# Mutations at the interface of a nanobody and a PRC-barrel protein

The target is a PRC-barrel domain-containing protein from Methanobacterium, possibly a single domain of it. Its site spans strands, helices and loops, and mixes hydrophobic side chains with charged ones.

Target sequence: MHAKDLSGKDIVDSNGDTVGVVDDLEIDVTNKMVTGIIAKEGTISGKLGMGEERVISMDMVDAIGDKVILRRMERRM

Starting nanobody sequence: QVQLVESGGGLVQAGGSLRLSCAASGSTSRINEWGWYRQAPGKQRELVAAITMFGGTEYADSVKGRFTLSRDNAKNTVYLQMNSLKPEDTAVYYCNVYGSDEYWGQGTQVTVSS

A model of the two together, with the target as the first chain:
Amino acid sequence: MHAKDLSGKDIVDSNGDTVGVVDDLEIDVTNKMVTGIIAKEGTISGKLGMGEERVISMDMVDAIGDKVILRRMERRM
Amino acid sequence: QVQLVESGGGLVQAGGSLRLSCAASGSTSRINEWGWYRQAPGKQRELVAAITMFGGTEYADSVKGRFTLSRDNAKNTVYLQMNSLKPEDTAVYYCNVYGSDEYWGQGTQVTVSS
Repeated sequence: MHAKDLSGKDIVDSNGDTVGVVDDLEIDVTNKMVTGIIAKEGTISGKLGMGEERVISMDMVDAIGDKVILRRMERRM
Repeated sequence: QVQLVESGGGLVQAGGSLRLSCAASGSTSRINEWGWYRQAPGKQRELVAAITMFGGTEYADSVKGRFTLSRDNAKNTVYLQMNSLKPEDTAVYYCNVYGSDEYWGQGTQVTVSS
């Protein structure tokens, strides 16, 4: 899978609701790691290159396939 | 790189309401989750409510239907509306943000008298 294959993918929450669109990746060049996903909020506006940009930490990502799936918010410690 | 300012705590009679606020400043585009936690004397800190940057919410079973967490993106502020308060809700309430890093507020006291 190449970085350009991620651009335009839908981002879904743990309930299966589409919440945004992948725009780009954030890379830590010192450690040579992907650290985050640059996302556009909203499905329609995000696919048109609009909407507010957010940086999603890779900690929030449960899976990447046809869609980017965000993890559940269960940080109960 | 994120600073949190909490407000809205205090003393209230059982059955009453309070609204807590947590305003964030700094690197707020990197906040992925906002949370309210509480800690009562002699108890462990517990999650009360959380909201994602996209608006998804989660609540502890003990507060469902009584507490509502909302977010004002323009102000980088989250609000916890606490209705039908019970003495068991008495605790110090802490704002928390999570994303590239994690930050905690100083805490605000909520006291519910019977």

All structures and binding outcomes described here come from computation, not measurement. Residues are numbered sequentially along each chain, without an antibody numbering scheme. Each variant carries one mutation and is compared with the template, the best design up to that point.

## The CDR1 and CDR3 contacts

The first variant carries Glu33Ile in CDR1, where the glutamate rests against target Met60 and Met73. The mutation is predicted to be deleterious. No reliable binding arrangement emerges, so the contacts cannot explain why a hydrophobic side chain fares poorly beside these methionines.

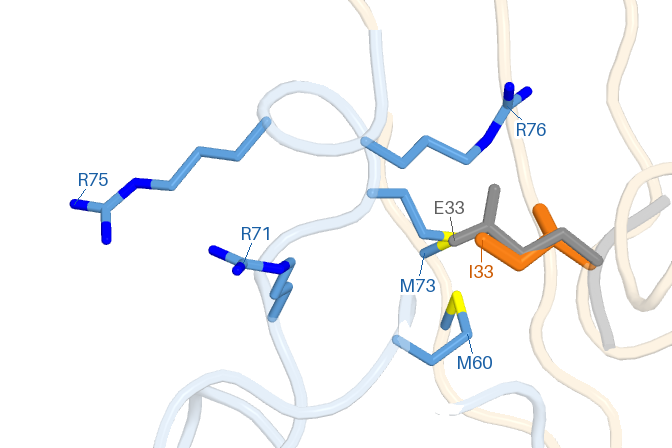
Glu33Ile, with the old side chain in gray, the new one in orange, and target Met60, Arg71, Met73, Arg75 and Arg76 in blue. These views use one predicted model apiece and draw its polar contacts as dashes; a bond that most other predictions lack is treated as absent in the text.

In CDR3, Ser100Asp replaces a serine that only grazes target Ser57. This change is predicted to be harmful, and the nanobody's placement becomes uncertain. The added negative charge may be unwelcome near target Asp59, although no modelled contact confirms this.

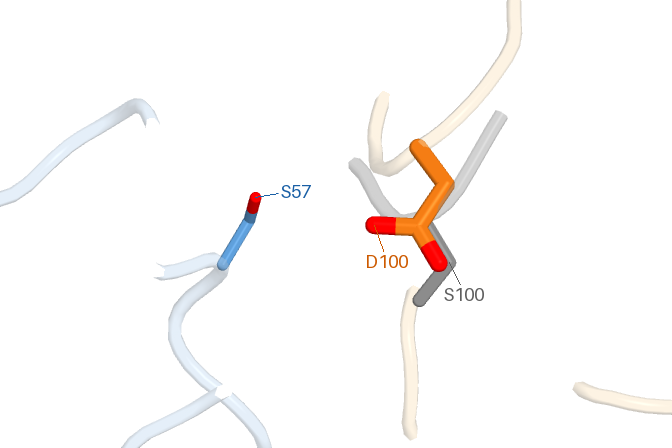
Ser100Asp beside target Ser57.

Asn32Tyr alters a CDR1 residue that hydrogen bonds to the backbone of target Val55 and Ser57 and lies against Ile56 and Met60. Tyrosine is predicted to be deleterious, and the complex cannot be modelled with confidence. A bulky ring probably cannot reproduce the amide's close fit to the backbone. The starting design remains the template.

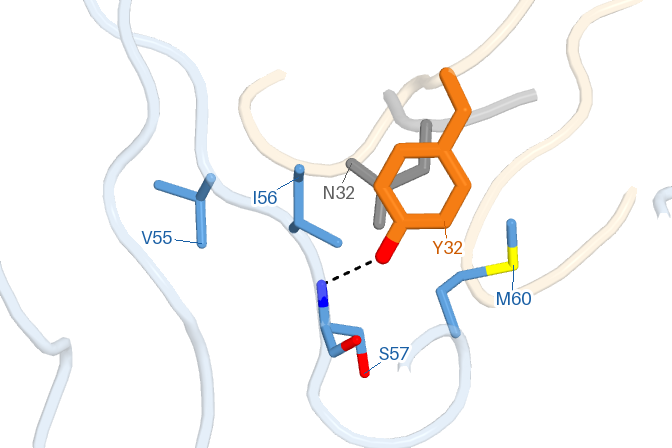
Asn32Tyr with target Val55, Ile56, Ser57 and Met60.

## CDR2 and the surface around target Met73

Gly56Thr adds a side chain in CDR2, where glycine makes only glancing contact with target Met73. The mutation is predicted to be strongly beneficial, and this variant becomes the template. Thr56 hydrogen bonds to target Asp13 and packs against it, and the nanobody shifts on the site. Binder Tyr37 gains a hydrogen bond to target Arg76, while binder Leu47 and Ala50 meet target Glu74 and Met73, respectively. The backbone hydrogen bond between binder Ser29 and target Val55 is lost. Threonine plausibly provides an anchor that favors the new orientation.

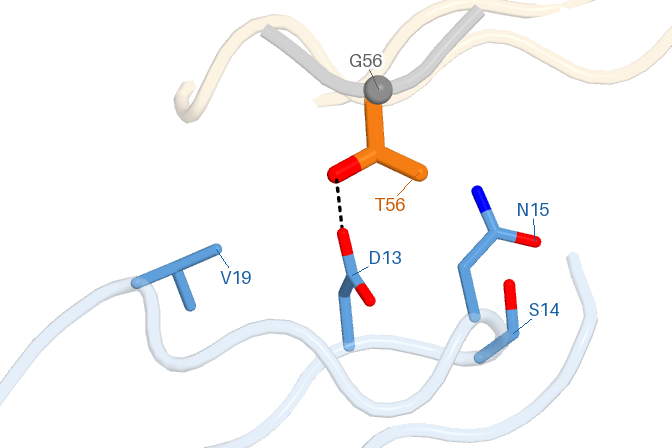
Gly56Thr with target Asp13, Ser14, Asn15 and Val19.

Glu33Ile is next made on this template, in which the glutamate forms salt bridges with target Arg71 and Arg76 and touches Met73. Here it is predicted to be strongly deleterious. Isoleucine packs against target Met60, Met73 and Arg76 but cannot pair with a charge. Other losses include the hydrogen bond from binder Asn96 to target Arg76. Nonpolar contact appears to be a poor substitute for an acid beside these arginines.

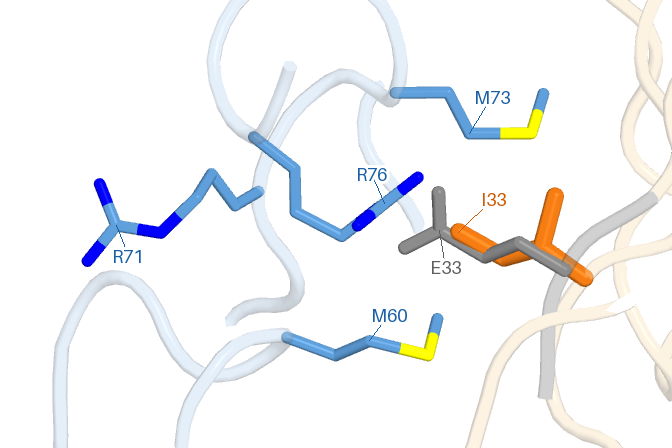
Glu33Ile among target Met60, Arg71, Met73 and Arg76.

Glu58Thr shortens a CDR2 side chain that hydrogen bonds to target Ser14 and to the backbone of Met73 and Glu74. The glutamate also lies against target Arg72 and Met73, forming a salt bridge with the arginine. The replacement is predicted to be very harmful. Threonine keeps only the Met73 contact, probably because it lacks the reach and the carboxylate that this polar network needs.

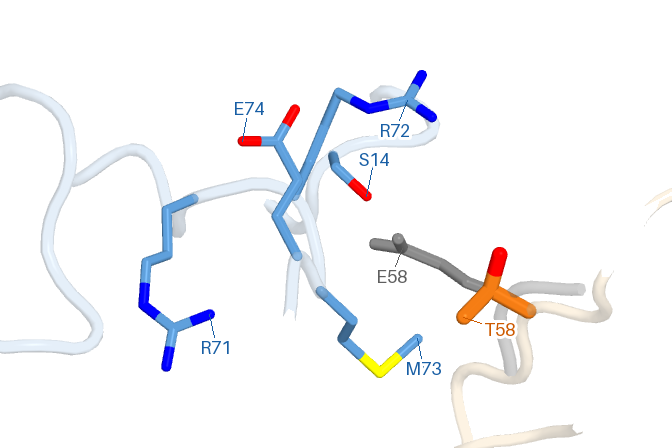
Glu58Thr with target Ser14 and the stretch from Arg71 to Glu74.

Thr56Asn exchanges the threonine that both hydrogen bonds to and packs against target Asp13. Asparagine is predicted to be strongly deleterious. The hydrogen bond survives, but the packing disappears, as do the contacts of binder Leu47 and Ala50 with target Glu74 and Met73. Binder Ser29 regains its backbone bond to target Val55. This partial return to the starting contacts suggests that threonine's branched shape matters in addition to its hydrogen bond.

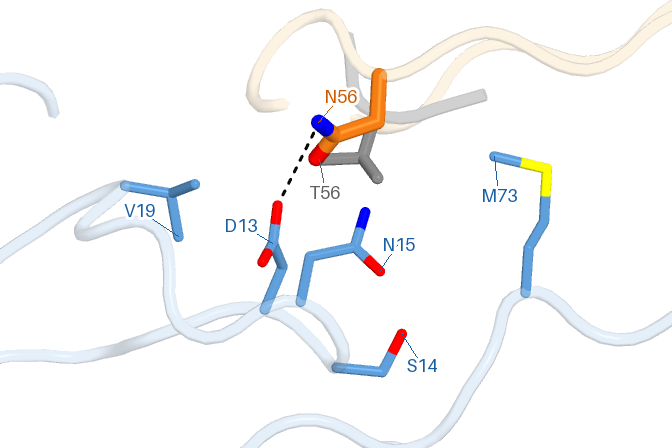
Thr56Asn near target Asp13, Ser14, Asn15, Val19 and Met73.

## Positions facing target Met60, Met73 and their neighbors

Thr52Met lengthens a CDR2 residue that sits against target Met60 and Met73. The effect is predicted to be very harmful. Methionine touches the same residues, but binder Glu33 loses its salt bridge to target Arg71, and binder Thr56 no longer packs against target Asp13. The larger side chain may displace its neighbors, a cost that some new packing elsewhere does not seem to repay.

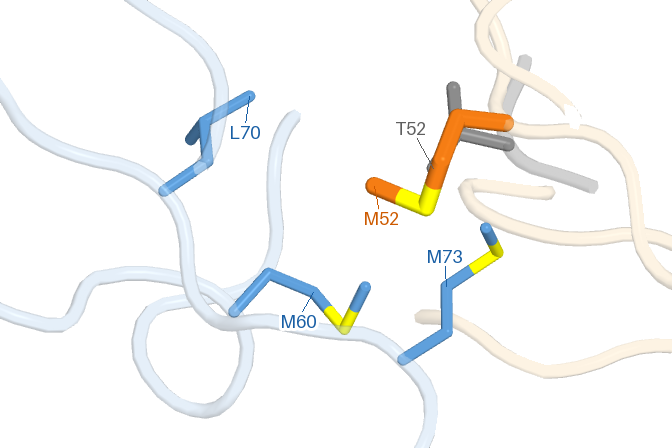
Thr52Met facing target Met60, Leu70 and Met73.

At the adjacent position, Met53Leu replaces a methionine lying against target Arg54 and Ile56. This mutation is predicted to be neutral and is not carried forward. Leucine keeps the Arg54 contact and trades Ile56 for Met60, apparently an even exchange of hydrophobic packing.

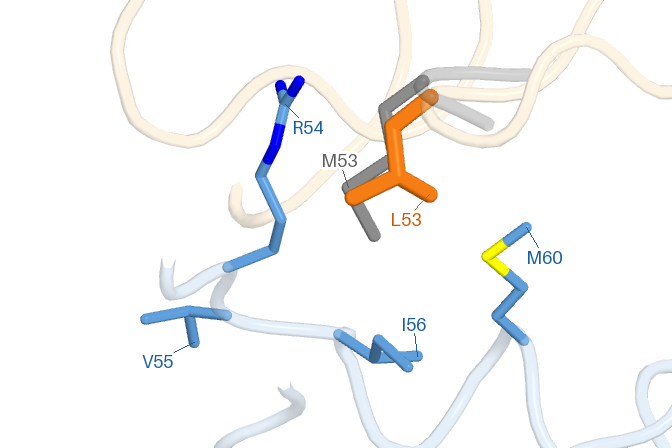
Met53Leu with target Arg54, Val55, Ile56 and Met60.

Glu58Trp puts a large aromatic group in place of the glutamate that links target Ser14, Arg72 and the backbone of Met73 and Glu74. It is predicted to be deleterious. Tryptophan lies against target Met73 and Glu74 and hydrogen bonds to the latter. These contacts probably compensate only in part for the lost network, consistent with a smaller penalty than threonine incurs here.

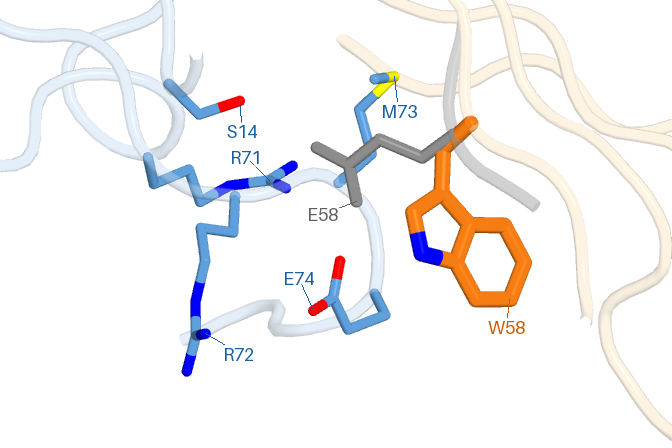
Glu58Trp beside target Ser14, Arg71, Arg72, Met73 and Glu74.

Thr52Asn places an amide where threonine touches target Met60 and Met73. The change is predicted to be helpful, and it joins Gly56Thr in the template. Asn52 packs against target Met73, while binder Glu58 loses its salt bridge to target Arg72. These contacts do not explain the gain. They do suggest that the value of Glu58 lies more in its hydrogen bonds than in that salt bridge.

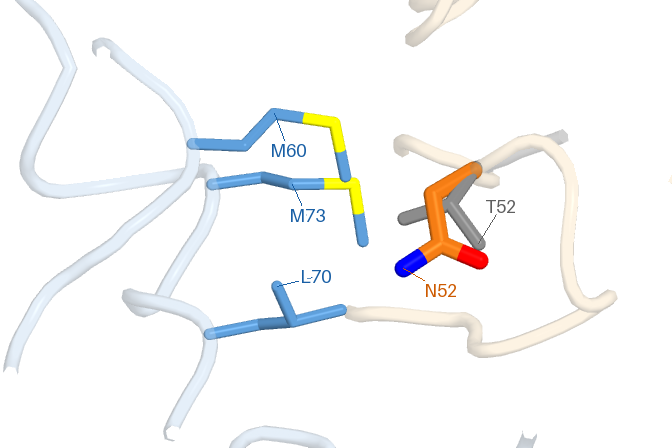
Thr52Asn with target Met60, Leu70 and Met73.

Glu33Lys reverses the charge of the CDR1 residue that pairs with target Arg71 and Arg76 and touches Met73. The reversal is predicted to be strongly deleterious, and no dependable model of the complex results. Lost salt bridges and repulsion from the arginines are the likely causes.

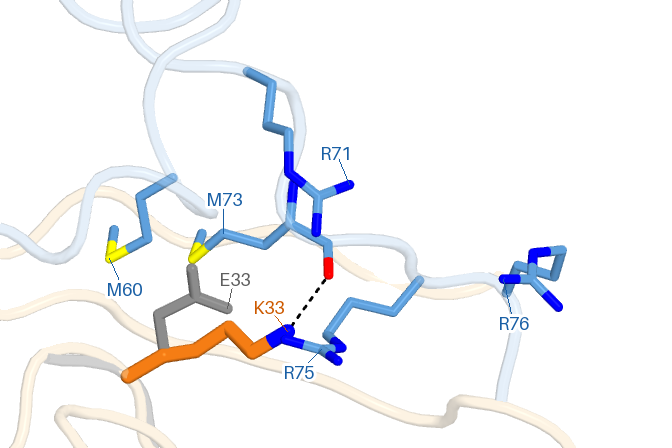
Glu33Lys among target Met60, Arg71, Met73, Arg75 and Arg76.

Asn52Asp gives the binder residue resting on target Met73 a negative charge with little change in shape. Aspartate is predicted to be very harmful. It still touches Met73, but the nanobody moves. Binder Thr28 and Ser29 gain hydrogen bonds to target Arg54 and Val55, whereas binder Tyr37 parts from target Arg76 and Met77, and binder Leu47 from target Glu74. A charge may be poorly accommodated against the methionine surface, where a compact neutral side chain fits.

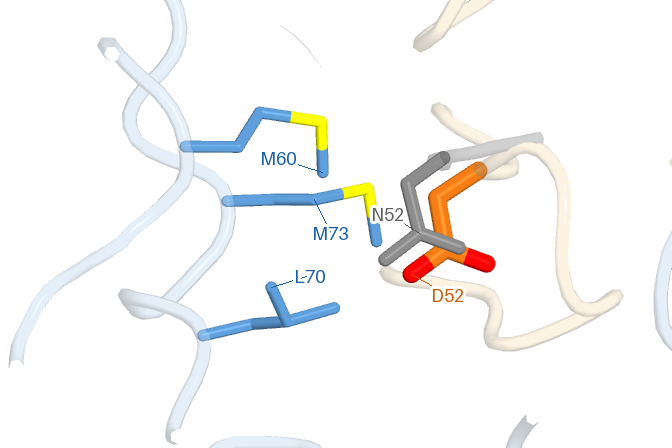
Asn52Asp facing target Met60, Leu70 and Met73.

## The target strands and the loops that meet them

Phe54Ile removes a CDR2 aromatic ring that nestles among target Val19, Glu41, Ile56 and Leu70. This mutation is predicted to be strongly deleterious and leaves the nanobody without a well-defined position. Since isoleucine is also hydrophobic, the size and flat shape of the ring are probably what suit this largely nonpolar patch.

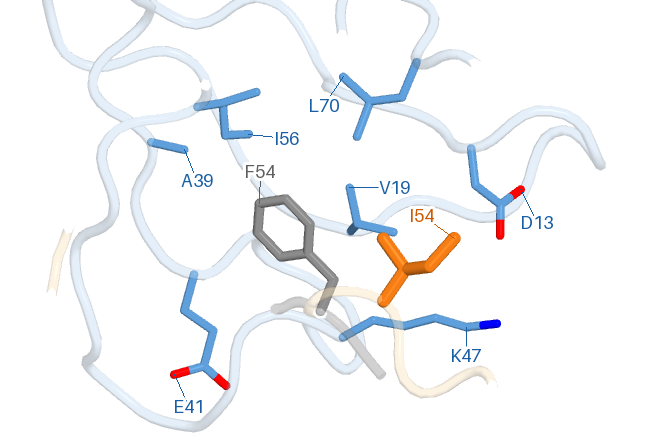
Phe54Ile with surrounding target residues, including Val19, Ala39, Glu41, Ile56 and Leu70.

Met53Thr introduces a short polar side chain where methionine, in the current template, touches target Arg54, Ile56 and Met60. Threonine is predicted to be beneficial and is carried into the template. It packs against target Arg54 and forms hydrogen bonds with it, involving both backbone and side chain. In addition, binder Asn32 gains contact with target Ile56, and binder Phe54 with target Ile11. The benefit may come from polar bonding that neither methionine nor leucine provides, together with more room for neighboring residues.

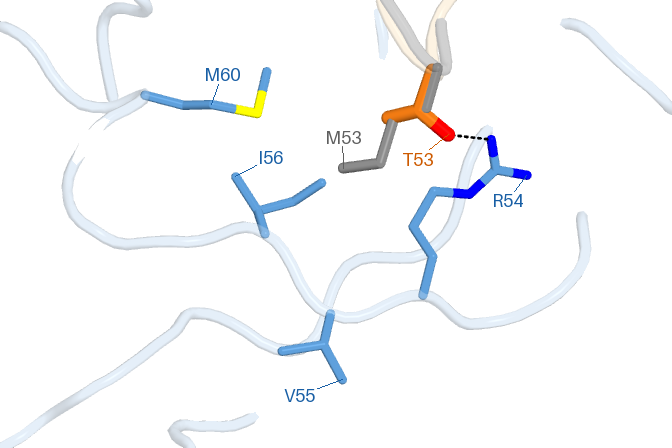
Met53Thr beside target Arg54, Val55, Ile56 and Met60.

Asn32Ser shortens the CDR1 residue that bonds to the backbone of target Val55 and Ser57 and touches Ile56 and Met60. The substitution is predicted to be harmful. Serine retains only the Met60 contact, while binder Asn52 and Phe54 lose touch with target Met60 and Ile11, respectively. As the larger tyrosine is also disfavored, asparagine seems to have the length and bonding geometry this backbone requires.

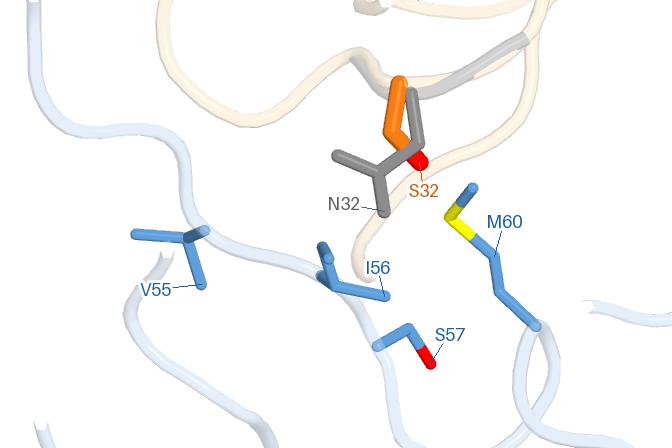
Asn32Ser with target Val55, Ile56, Ser57 and Met60.

Ser29Gln changes a CDR1 serine that has no persistent contact with the target in this template. It is predicted to be harmless but brings no gain, so the template keeps serine. Glutamine likewise finds no stable partner, which probably accounts for the lack of effect.

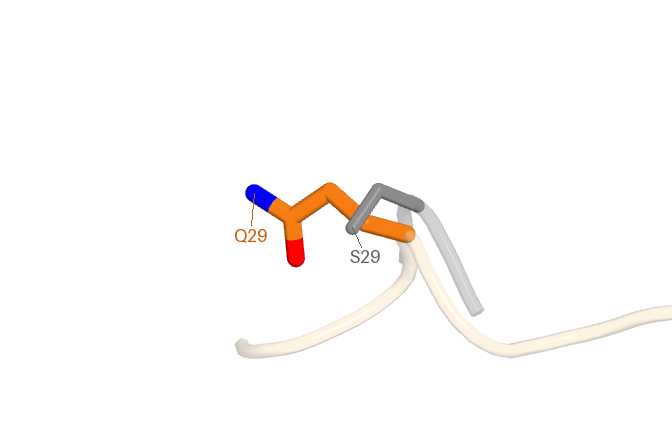
Ser29Gln, with no target residue near enough to be drawn.

## The interface as a whole

The best design combines Thr52Asn, Met53Thr and Gly56Thr, all in CDR2. Together they are predicted to be strongly beneficial relative to the starting nanobody, and the interface is modelled with confidence.

Final nanobody sequence: QVQLVESGGGLVQAGGSLRLSCAASGSTSRINEWGWYRQAPGKQRELVAAINTFGTTEYADSVKGRFTLSRDNAKNTVYLQMNSLKPEDTAVYYCNVYGSDEYWGQGTQVTVSS

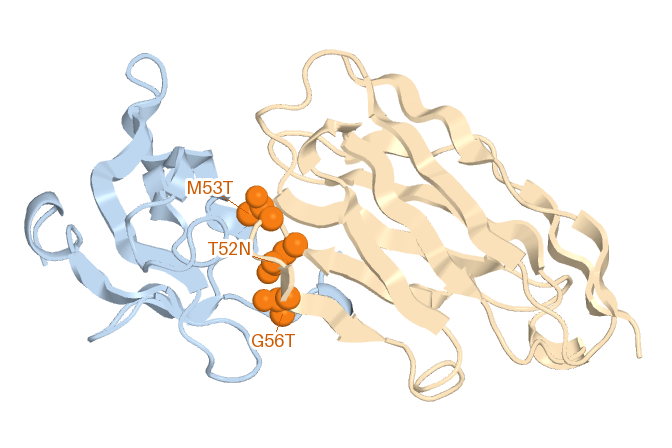
The final complex, with the target in pale blue, the nanobody in pale orange and the side chains that differ from the start as orange spheres.

The predictions favor a binder with an aromatic anchor and closely fitted polar side chains. Binder Phe54 supplies the anchor against target Ile11, Val19, Ala39, Glu41, Ile56 and Leu70. Binder Asn32 and Glu58 bond to the target backbone, and binder Glu33 pairs with target Arg71 and Arg76. Binder Tyr37, Asn96, Tyr98 and Glu102 also engage target Arg76, although no variant tests them.

Elsewhere in CDR2, compact, uncharged polar residues are favored: asparagine at 52 against the target methionines, threonine at 53 beside target Arg54, and threonine at 56 on target Asp13. Binder position 29 appears tolerant. The predictions argue against removing the acids at 33 and 58, resizing Asn32, or replacing the ring at 54 with a smaller aliphatic group. They also disfavor a long or acidic side chain at 52, glycine or asparagine at 56, and aspartate at 100.